# Editing a minibinder against a bacterial rubrerythrin domain protein

The target is a bacterial rubrerythrin diiron-binding domain-containing protein.

Target sequence: MNPHLKRQEVGLRTVNPGKAGFQINKEESMDASVQKMAEVLKAAIEVEKNGMKTFSQFAEQTQDESGKRVFLRLAGDEKEHQDILEKQLRGLNETGRWEQVEIPVSQVEKLLPKIRERAREVQGESGIGEKEALKTALDLERKTADFFREKAREVEHPQARDFFHRLAEWEDAHYELIQAELDSINNTGMWFGVPEFRMDGQF

Starting binder: MTDLERFRELVRFAASERGGDEEELERFAEAVAGLSLREAHRLFFEALAELQREHPEDFQPREITRALKGLRRFMRALARRQR

Predicted starting complex, target first:
Amino acid sequence: MNPHLKRQEVGLRTVNPGKAGFQINKEESMDASVQKMAEVLKAAIEVEKNGMKTFSQFAEQTQDESGKRVFLRLAGDEKEHQDILEKQLRGLNETGRWEQVEIPVSQVEKLLPKIRERAREVQGESGIGEKEALKTALDLERKTADFFREKAREVEHPQARDFFHRLAEWEDAHYELIQAELDSINNTGMWFGVPEFRMDGQF
Amino acid sequence: MTDLERFRELVRFAASERGGDEEELERFAEAVAGLSLREAHRLFFEALAELQREHPEDFQPREITRALKGLRRFMRALARRQR
């Protein structure tokens, strides 16, 4: 037992042949941090998979072409987020270090196709079901943003914290898009449509 | 000034830290009060898409979130003027 020596002596530059107590604490801290980041990434991947599936299902259920494209865009964005997270997890597992991944800028040909506006009265049948899908999507995005903010607080690595804060900001943008669509349906009976722009910005 | 140019100014304002200033959003709505809600919506997103292509570093998720919040306020103001 090394009372004063162990807590202070483990900070020494040389390894004591008979004792490695402070190195054990350092190694446990590093392993725990990497394991925690991996756990958080895995949970985030499942959240994004669920979001992608949910938005794809809403797109299938939506009759209006503009509304369908909104949900397809949201599903596509969630897929991109999933891919980012999977790449980050793969890198963390391979190197044992957090190395920030980079995402290519979206290409124009990846953007949603042009939407022909064909007026179908959304009020009544379609509007009711579509409003419920939008309200569910709104709640999902709020919870996902909160989830990422919570996970940012759970990781110690500064770049990992920033990464999860950025994910939360991406979901905030989704939340506001969904709100805008809901407002449009409430005020005009029509969907806006999703123009060509990158919701998640550029890394 | 074209309508698209006006909407580029609106988008820049809405994305800024001052984009929540409802008096300024009301002034934008008054300036384009002749546009239908659908046209105004289309132009806003067209302007946002153009600005993001031109200056991607200035339109990250935070700026986009602000812009979309501003859009909602602007559209309410425009809708009120058309009643």
């Amino acid at each position: 037992m090394n009372p004063h020596l162990k807590r202070q002596e483990v900070g020494l530059r040389t390894v004591n042949p008979g004792k490695a107590g402070f190195q054990i604490n350092k190694e446990e801290s590093m392993d725990a941090s990497v394991q925690k980041m991996a756990e958080v990434l895995k949970a985030a991947i499942e959240v994004e998979k669920n979001g992608m599936k949910t938005f794809s299902q809403f797109a299938e259920q939506t009759q209006d072409e503009s509304g369908k494209r909104v949900f397809l865009r949201l599903a596509g964005d969630e897929k991109e987020h999933q891919d980012i997270l999977e790449k980050q997890l793969r890198g963390l597992n391979e190197t044992g270090r957090w190395e920030q991944v980079e995402i290519p800028v979206s290409q124009v040909e990846k953007l949603l196709p042009k939407i022909r506006e064909r007026a179908r009265e959304v009020q009544g049948e379609s509007g009711i079901g579509e409003k419920e899908a939008l309200k569910t999507a709104l709640d999902l995005e709020r919870k996902t943003a909160d989830f990422f903010r919570e996970k940012a607080r759970e990781v110690e690595h500064p770049q990992a914290r920033d990464f999860f804060h950025r994910l939360a900001e991406w979901e905030d943008a989704h939340y506001e898009l969904i709100q805008a669509e809901l407002d449009s349906i409430n005020n005009t009976g029509m969907w806006f449509g999703v123009p060509e722009f990158r919701m998640d910005g550029q890394f | 000034m074209t309508d698209l140019e006006r909407f580029r100014e609106l988008v820049r304002f809405a994305a800024s830290e001052r984009g929540g200033d409802e008096e300024e959003l009301e002034r934008f709505a008054e300036a384009v009060a002749g546009l239908s809600l659908r046209e105004a919506h289309r132009l806003f997103f067209e302007a946002l898409a153009e600005l993001q292509r031109e200056h991607p570093e200035d339109f990250q998720p935070r700026e986009i979130t602000r812009a979309l919040k501003g859009l909602r306020r602007f559209m309410r103001a425009l809708a009120r003027r058309q009643r």

All structures and binding effects here are computed estimates that only experiments could confirm.

## L68A

Swapping binder L68 for alanine lowers predicted affinity. The leucine, on helix 4, lies against target E176 and L177, and the mutant has no reliable docking arrangement. A methyl group is probably too short to fill that space.

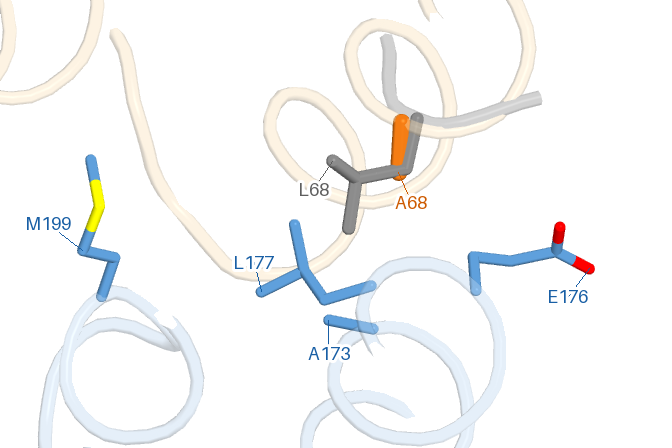
L68A near target E176 and L177, with the old side chain gray, the new one orange and target residues blue. Only one of the repeated predictions is pictured each time, with dashes for its possible hydrogen bonds; some don't hold up in repeat predictions, and the text doesn't count them.

## L48Y and R72M

The modelled interface deteriorates sharply with L48Y and R72M, leaving placement uncertain. Binder L48, on helix 3, meets target F197, while R72, on helix 4, forms a salt bridge with target D183. Tyrosine may crowd the first site and methionine lacks the charge for the second; either could be responsible.

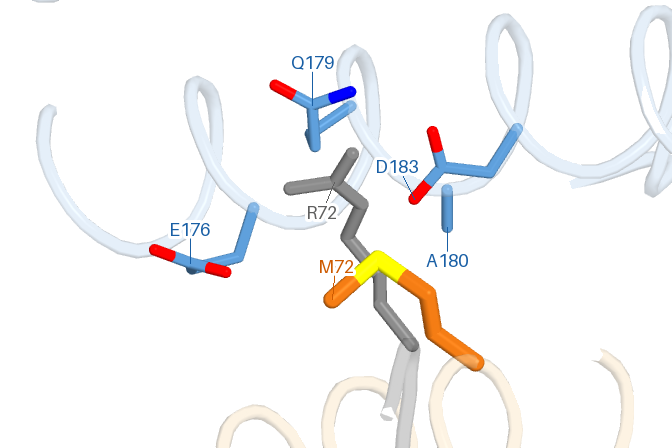
R72M beside target Q179, A180 and D183.

## Q60D and A79R

Together, Q60D and A79R give higher predicted affinity, and this mutant becomes the parent sequence. In the binder's loop, D60 loses glutamine's hydrogen bond to the target Q202 backbone. On helix 4, R79 just reaches target N187, where alanine had no stable contact. Several other contacts disappear, so the gain has no obvious structural explanation.

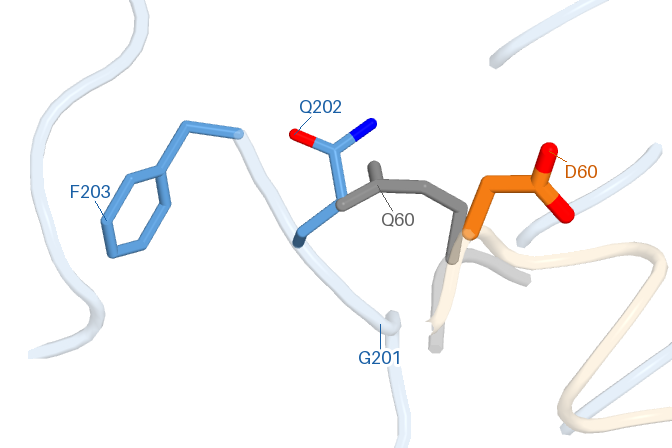
Q60D near target G201, Q202 and F203.

## H41T and R62N

Predicted affinity is much lower for H41T with R62N, and the binder finds no convincing position. In the parent sequence, H41 on helix 3 rests against target F192, and R62 on helix 4 pairs with target E169. Asparagine cannot keep that salt bridge, although threonine's shorter reach could also matter.

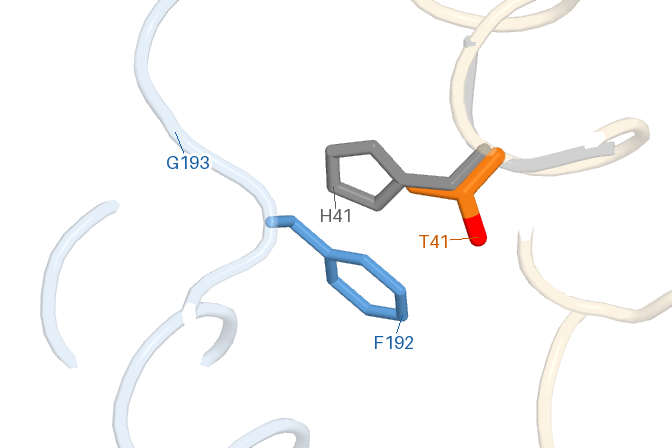
H41T overlaid on the parent complex, near target F192 and G193.

## L37P and I64P

With L37P and I64P, the modelled interface deteriorates severely and docking becomes unreliable. Binder L37 only grazes target F192, while I64 sits against target A173. Proline lacks a backbone amide hydrogen, so these swaps may distort helices 3 and 4 as well as altering contacts.

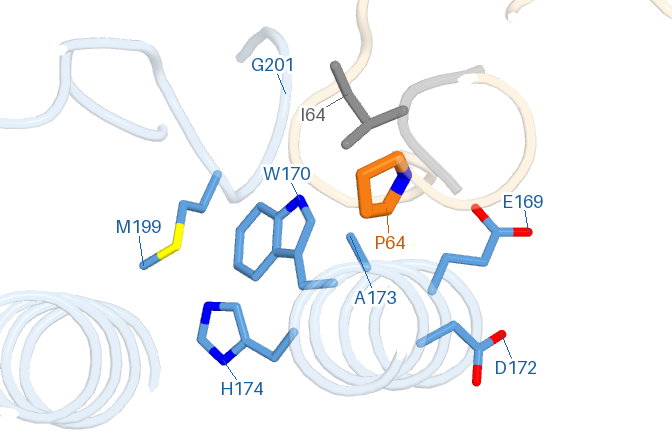
I64P overlaid on the parent complex, near target W170, A173 and M199.

## L48I and L68Y

Combining L48I and L68Y leaves predicted affinity far lower, with no dependable binding mode. The binder's leucines had met target F197 and the E176/L177 patch, respectively. Isoleucine branches closer to the backbone and tyrosine is bulkier, so shape may matter here as much as hydrophobicity.

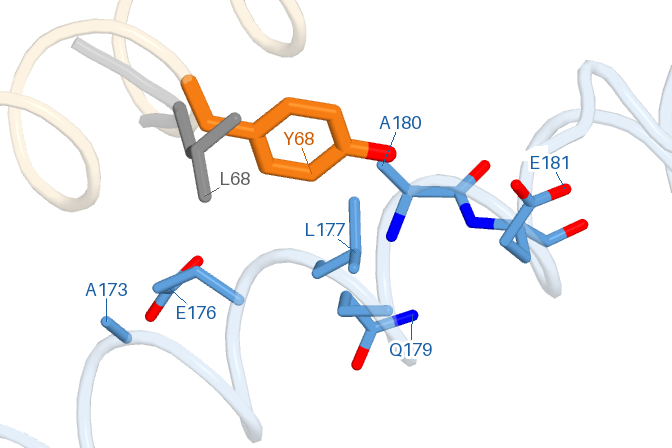
L68Y overlaid on the parent complex, near target E176, L177 and A180.

## E50Q and D60Q

The modelled interface improves greatly with E50Q and D60Q, making this the new parent sequence. Binder position 50, on helix 3, has no persistent target contact before or after, and the restored Q60 only brushes target G201 and F203. Elsewhere, binder A49 gains contact with target E196, while I64 and L68 reach target F197. Removing negative charges may ease the approach to this acidic surface, but neither swap can be credited alone.

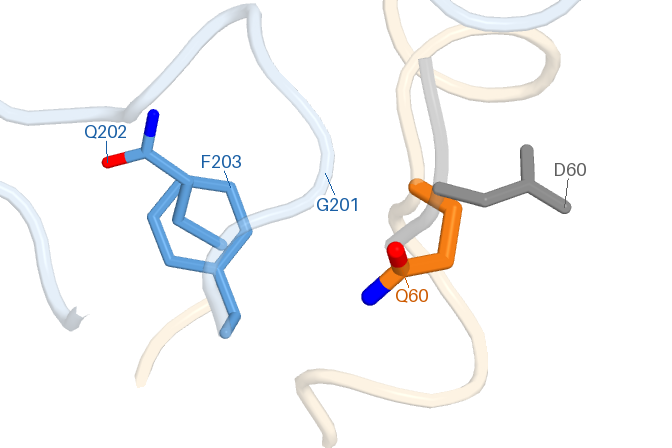
D60Q beside target G201, Q202 and F203.

## Q52V

On its own, Q52V makes predicted affinity much lower. Binder Q52, on helix 3, lies along target F197 and R198 and hydrogen-bonds to the R198 backbone. Valine cannot make that bond and meets target E109 instead, as the binder shifts and its F45 and L48 leave F197. The glutamine appears to hold helix 3 in register with the target's loop.

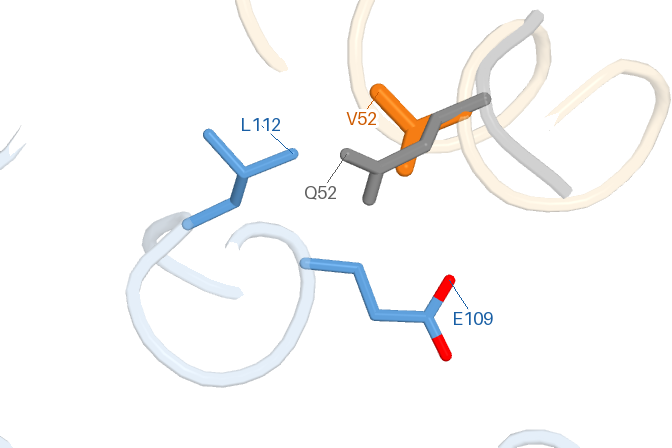
Q52V near target E109 and L112, with the parent binder overlaid on the new pose.

## F59L and R79N

The F59L and R79N mutant has lower predicted affinity. Binder position 59, in the loop, makes no lasting target contact with either side chain. R79 hydrogen-bonds to target N187 in the parent sequence, whereas the shorter asparagine scarcely reaches it. That loss is a plausible cause, though F59L could affect the binder's own packing.

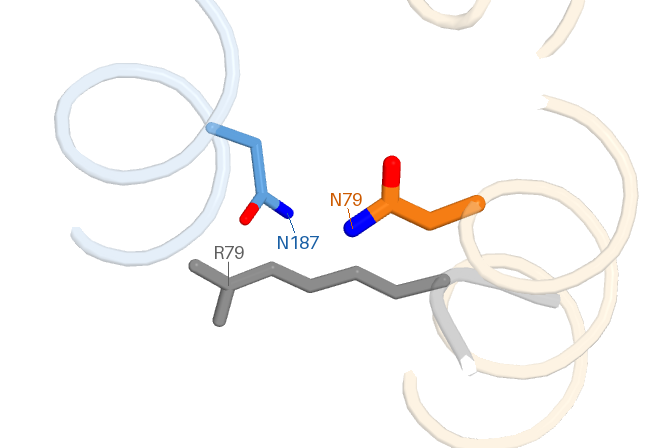
R79N beside target N187.

## H41S and F45Y

H41S with F45Y leaves predicted affinity essentially unchanged, so the parent sequence stays. Binder S41 keeps histidine's contact with target F192 but loses S184. Y45, on helix 3, retains target F192, P195 and F197, gives up L177, and adds G193, V194 and a hydrogen bond to E181. Gains and losses may cancel, with the new bond perhaps just repaying the cost of burying a hydroxyl.

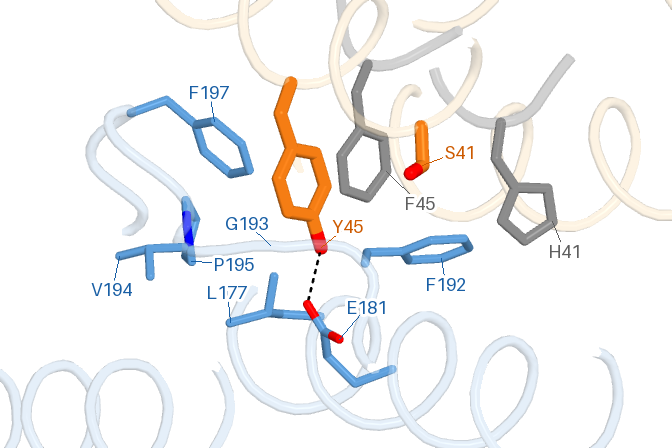
F45Y and H41S, with target residues including E181, F192 and F197.

## H41F

The modelled interface improves with H41F alone, and the swap joins the parent sequence. Binder H41 touched target S184 and F192; phenylalanine keeps S184 and trades F192 for D183. Its larger, nonpolar ring may cover this end of the target helix more effectively.

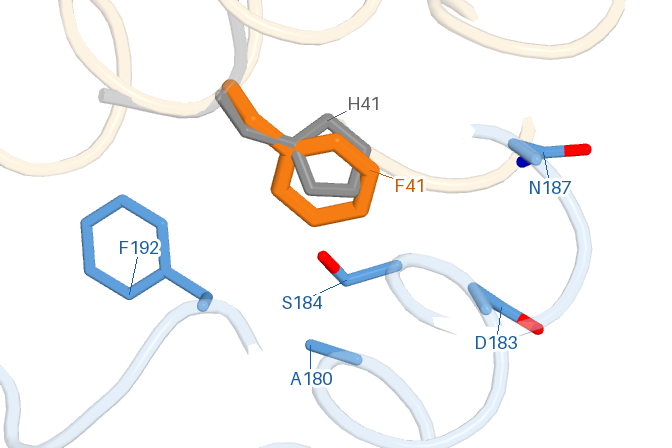
H41F near target D183, S184 and F192.

## I64F and R72M

Predicted affinity falls steeply with I64F and R72M, and the binder's placement is unresolved. Binder I64 fits against target A173 and F197, where a ring may be too large. R72M again removes the charge that pairs with target D183. Both mutants carrying it fare badly, but neither isolates it.

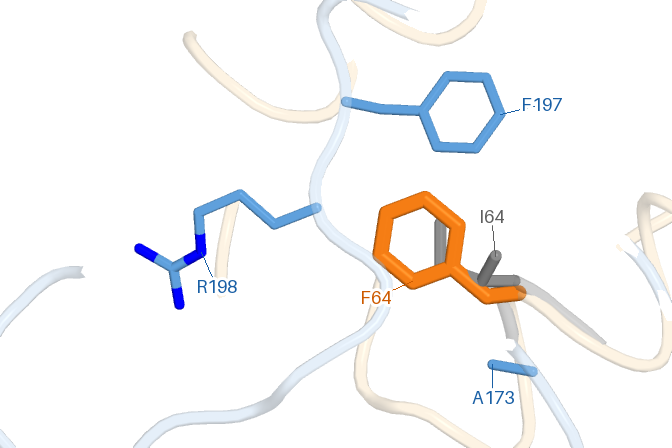
I64F overlaid on the parent complex, near target A173 and F197.

## Q52W and Q60D

For Q52W with Q60D, the modelled interface deteriorates drastically. Binder Q52 and Q60 lose their hydrogen bonds to the backbone of target R198 and Q202. The binder moves, putting W52 against target V108, E109 and L112 and leaving D60 without a stable partner. Since Q60D appeared in an earlier improvement, tryptophan is the likelier cause.

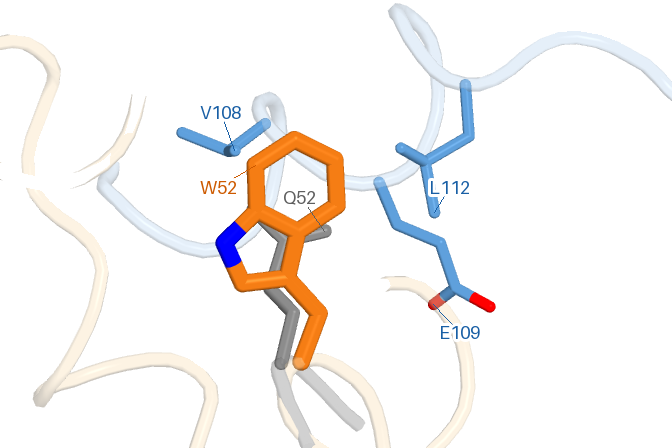
Q52W near target V108, E109 and L112, with the parent binder overlaid on the new pose.

## Q52W and T65A

Pairing Q52W with T65A gives far lower predicted affinity. The binder shifts again, with W52 leaving target F197 and R198 to skim S106 and E109. On helix 4, A65 still touches target A173 but lacks threonine's hydrogen bond to its backbone. Either lost bond could contribute.

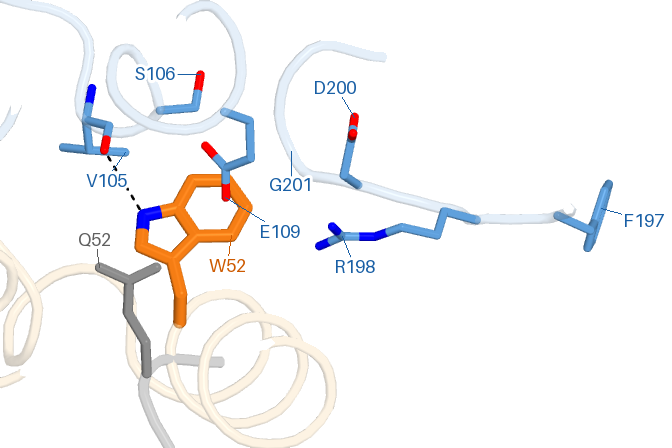
Q52W, with target S106, E109, F197 and R198.

## F45M and Q52S

The modelled interface deteriorates heavily under F45M and Q52S. Binder F45 spans target L177, A180, F192, P195 and F197; in the displaced mutant, methionine keeps only F192 and picks up L112. S52 has no consistent contact and is probably too short to reach target R198. Every replacement of Q52 comes with a shift, suggesting that both its length and its amide matter.

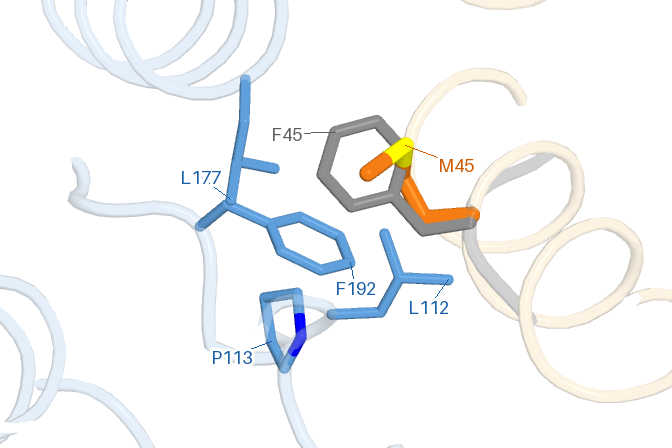
F45M near target L112 and F192, with the parent binder overlaid on the new pose.

## What the target wants

The best design carries H41F, E50Q and A79R, with Q60 restored, and its predicted affinity is far higher than the starting binder's.

Final binder: MTDLERFRELVRFAASERGGDEEELERFAEAVAGLSLREAFRLFFEALAQLQREHPEDFQPREITRALKGLRRFMRALRRRQR

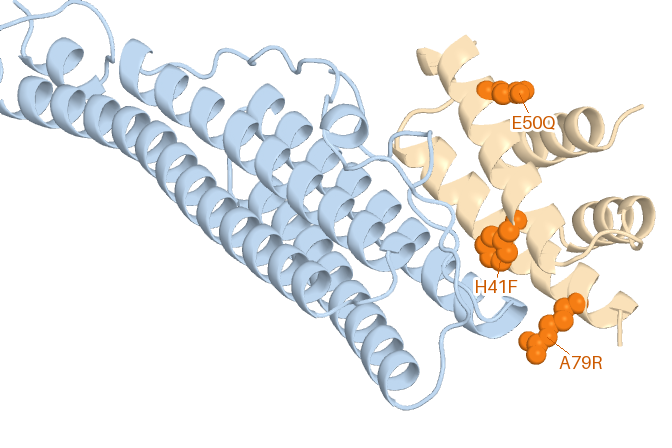
The final complex, with the target pale blue, the binder pale orange and changed side chains as orange spheres.

The predictions favor a hydrophobic core around target F197, built from an aromatic ring at binder position 45, leucines at 48 and 68, and isoleucine at 64. Phenylalanine at binder 41 extends the interface over target D183 and S184.

Polar contacts appear to set the register. The best supported is binder Q52 bonding to the target R198 backbone. The favored design also has binder Q60 and T65 bonding to the backbone of target Q202 and A173, and binder arginines 62, 72 and 79 meeting target E169, D183 and N187, though these were only changed in pairs of swaps.

The models argue against replacing binder Q52 or shrinking L68. With less certainty about individual swaps, they also disfavor prolines within the binder's helices, reshaping its core aliphatic side chains, removing its interface arginines, and keeping acidic residues at both 50 and 60.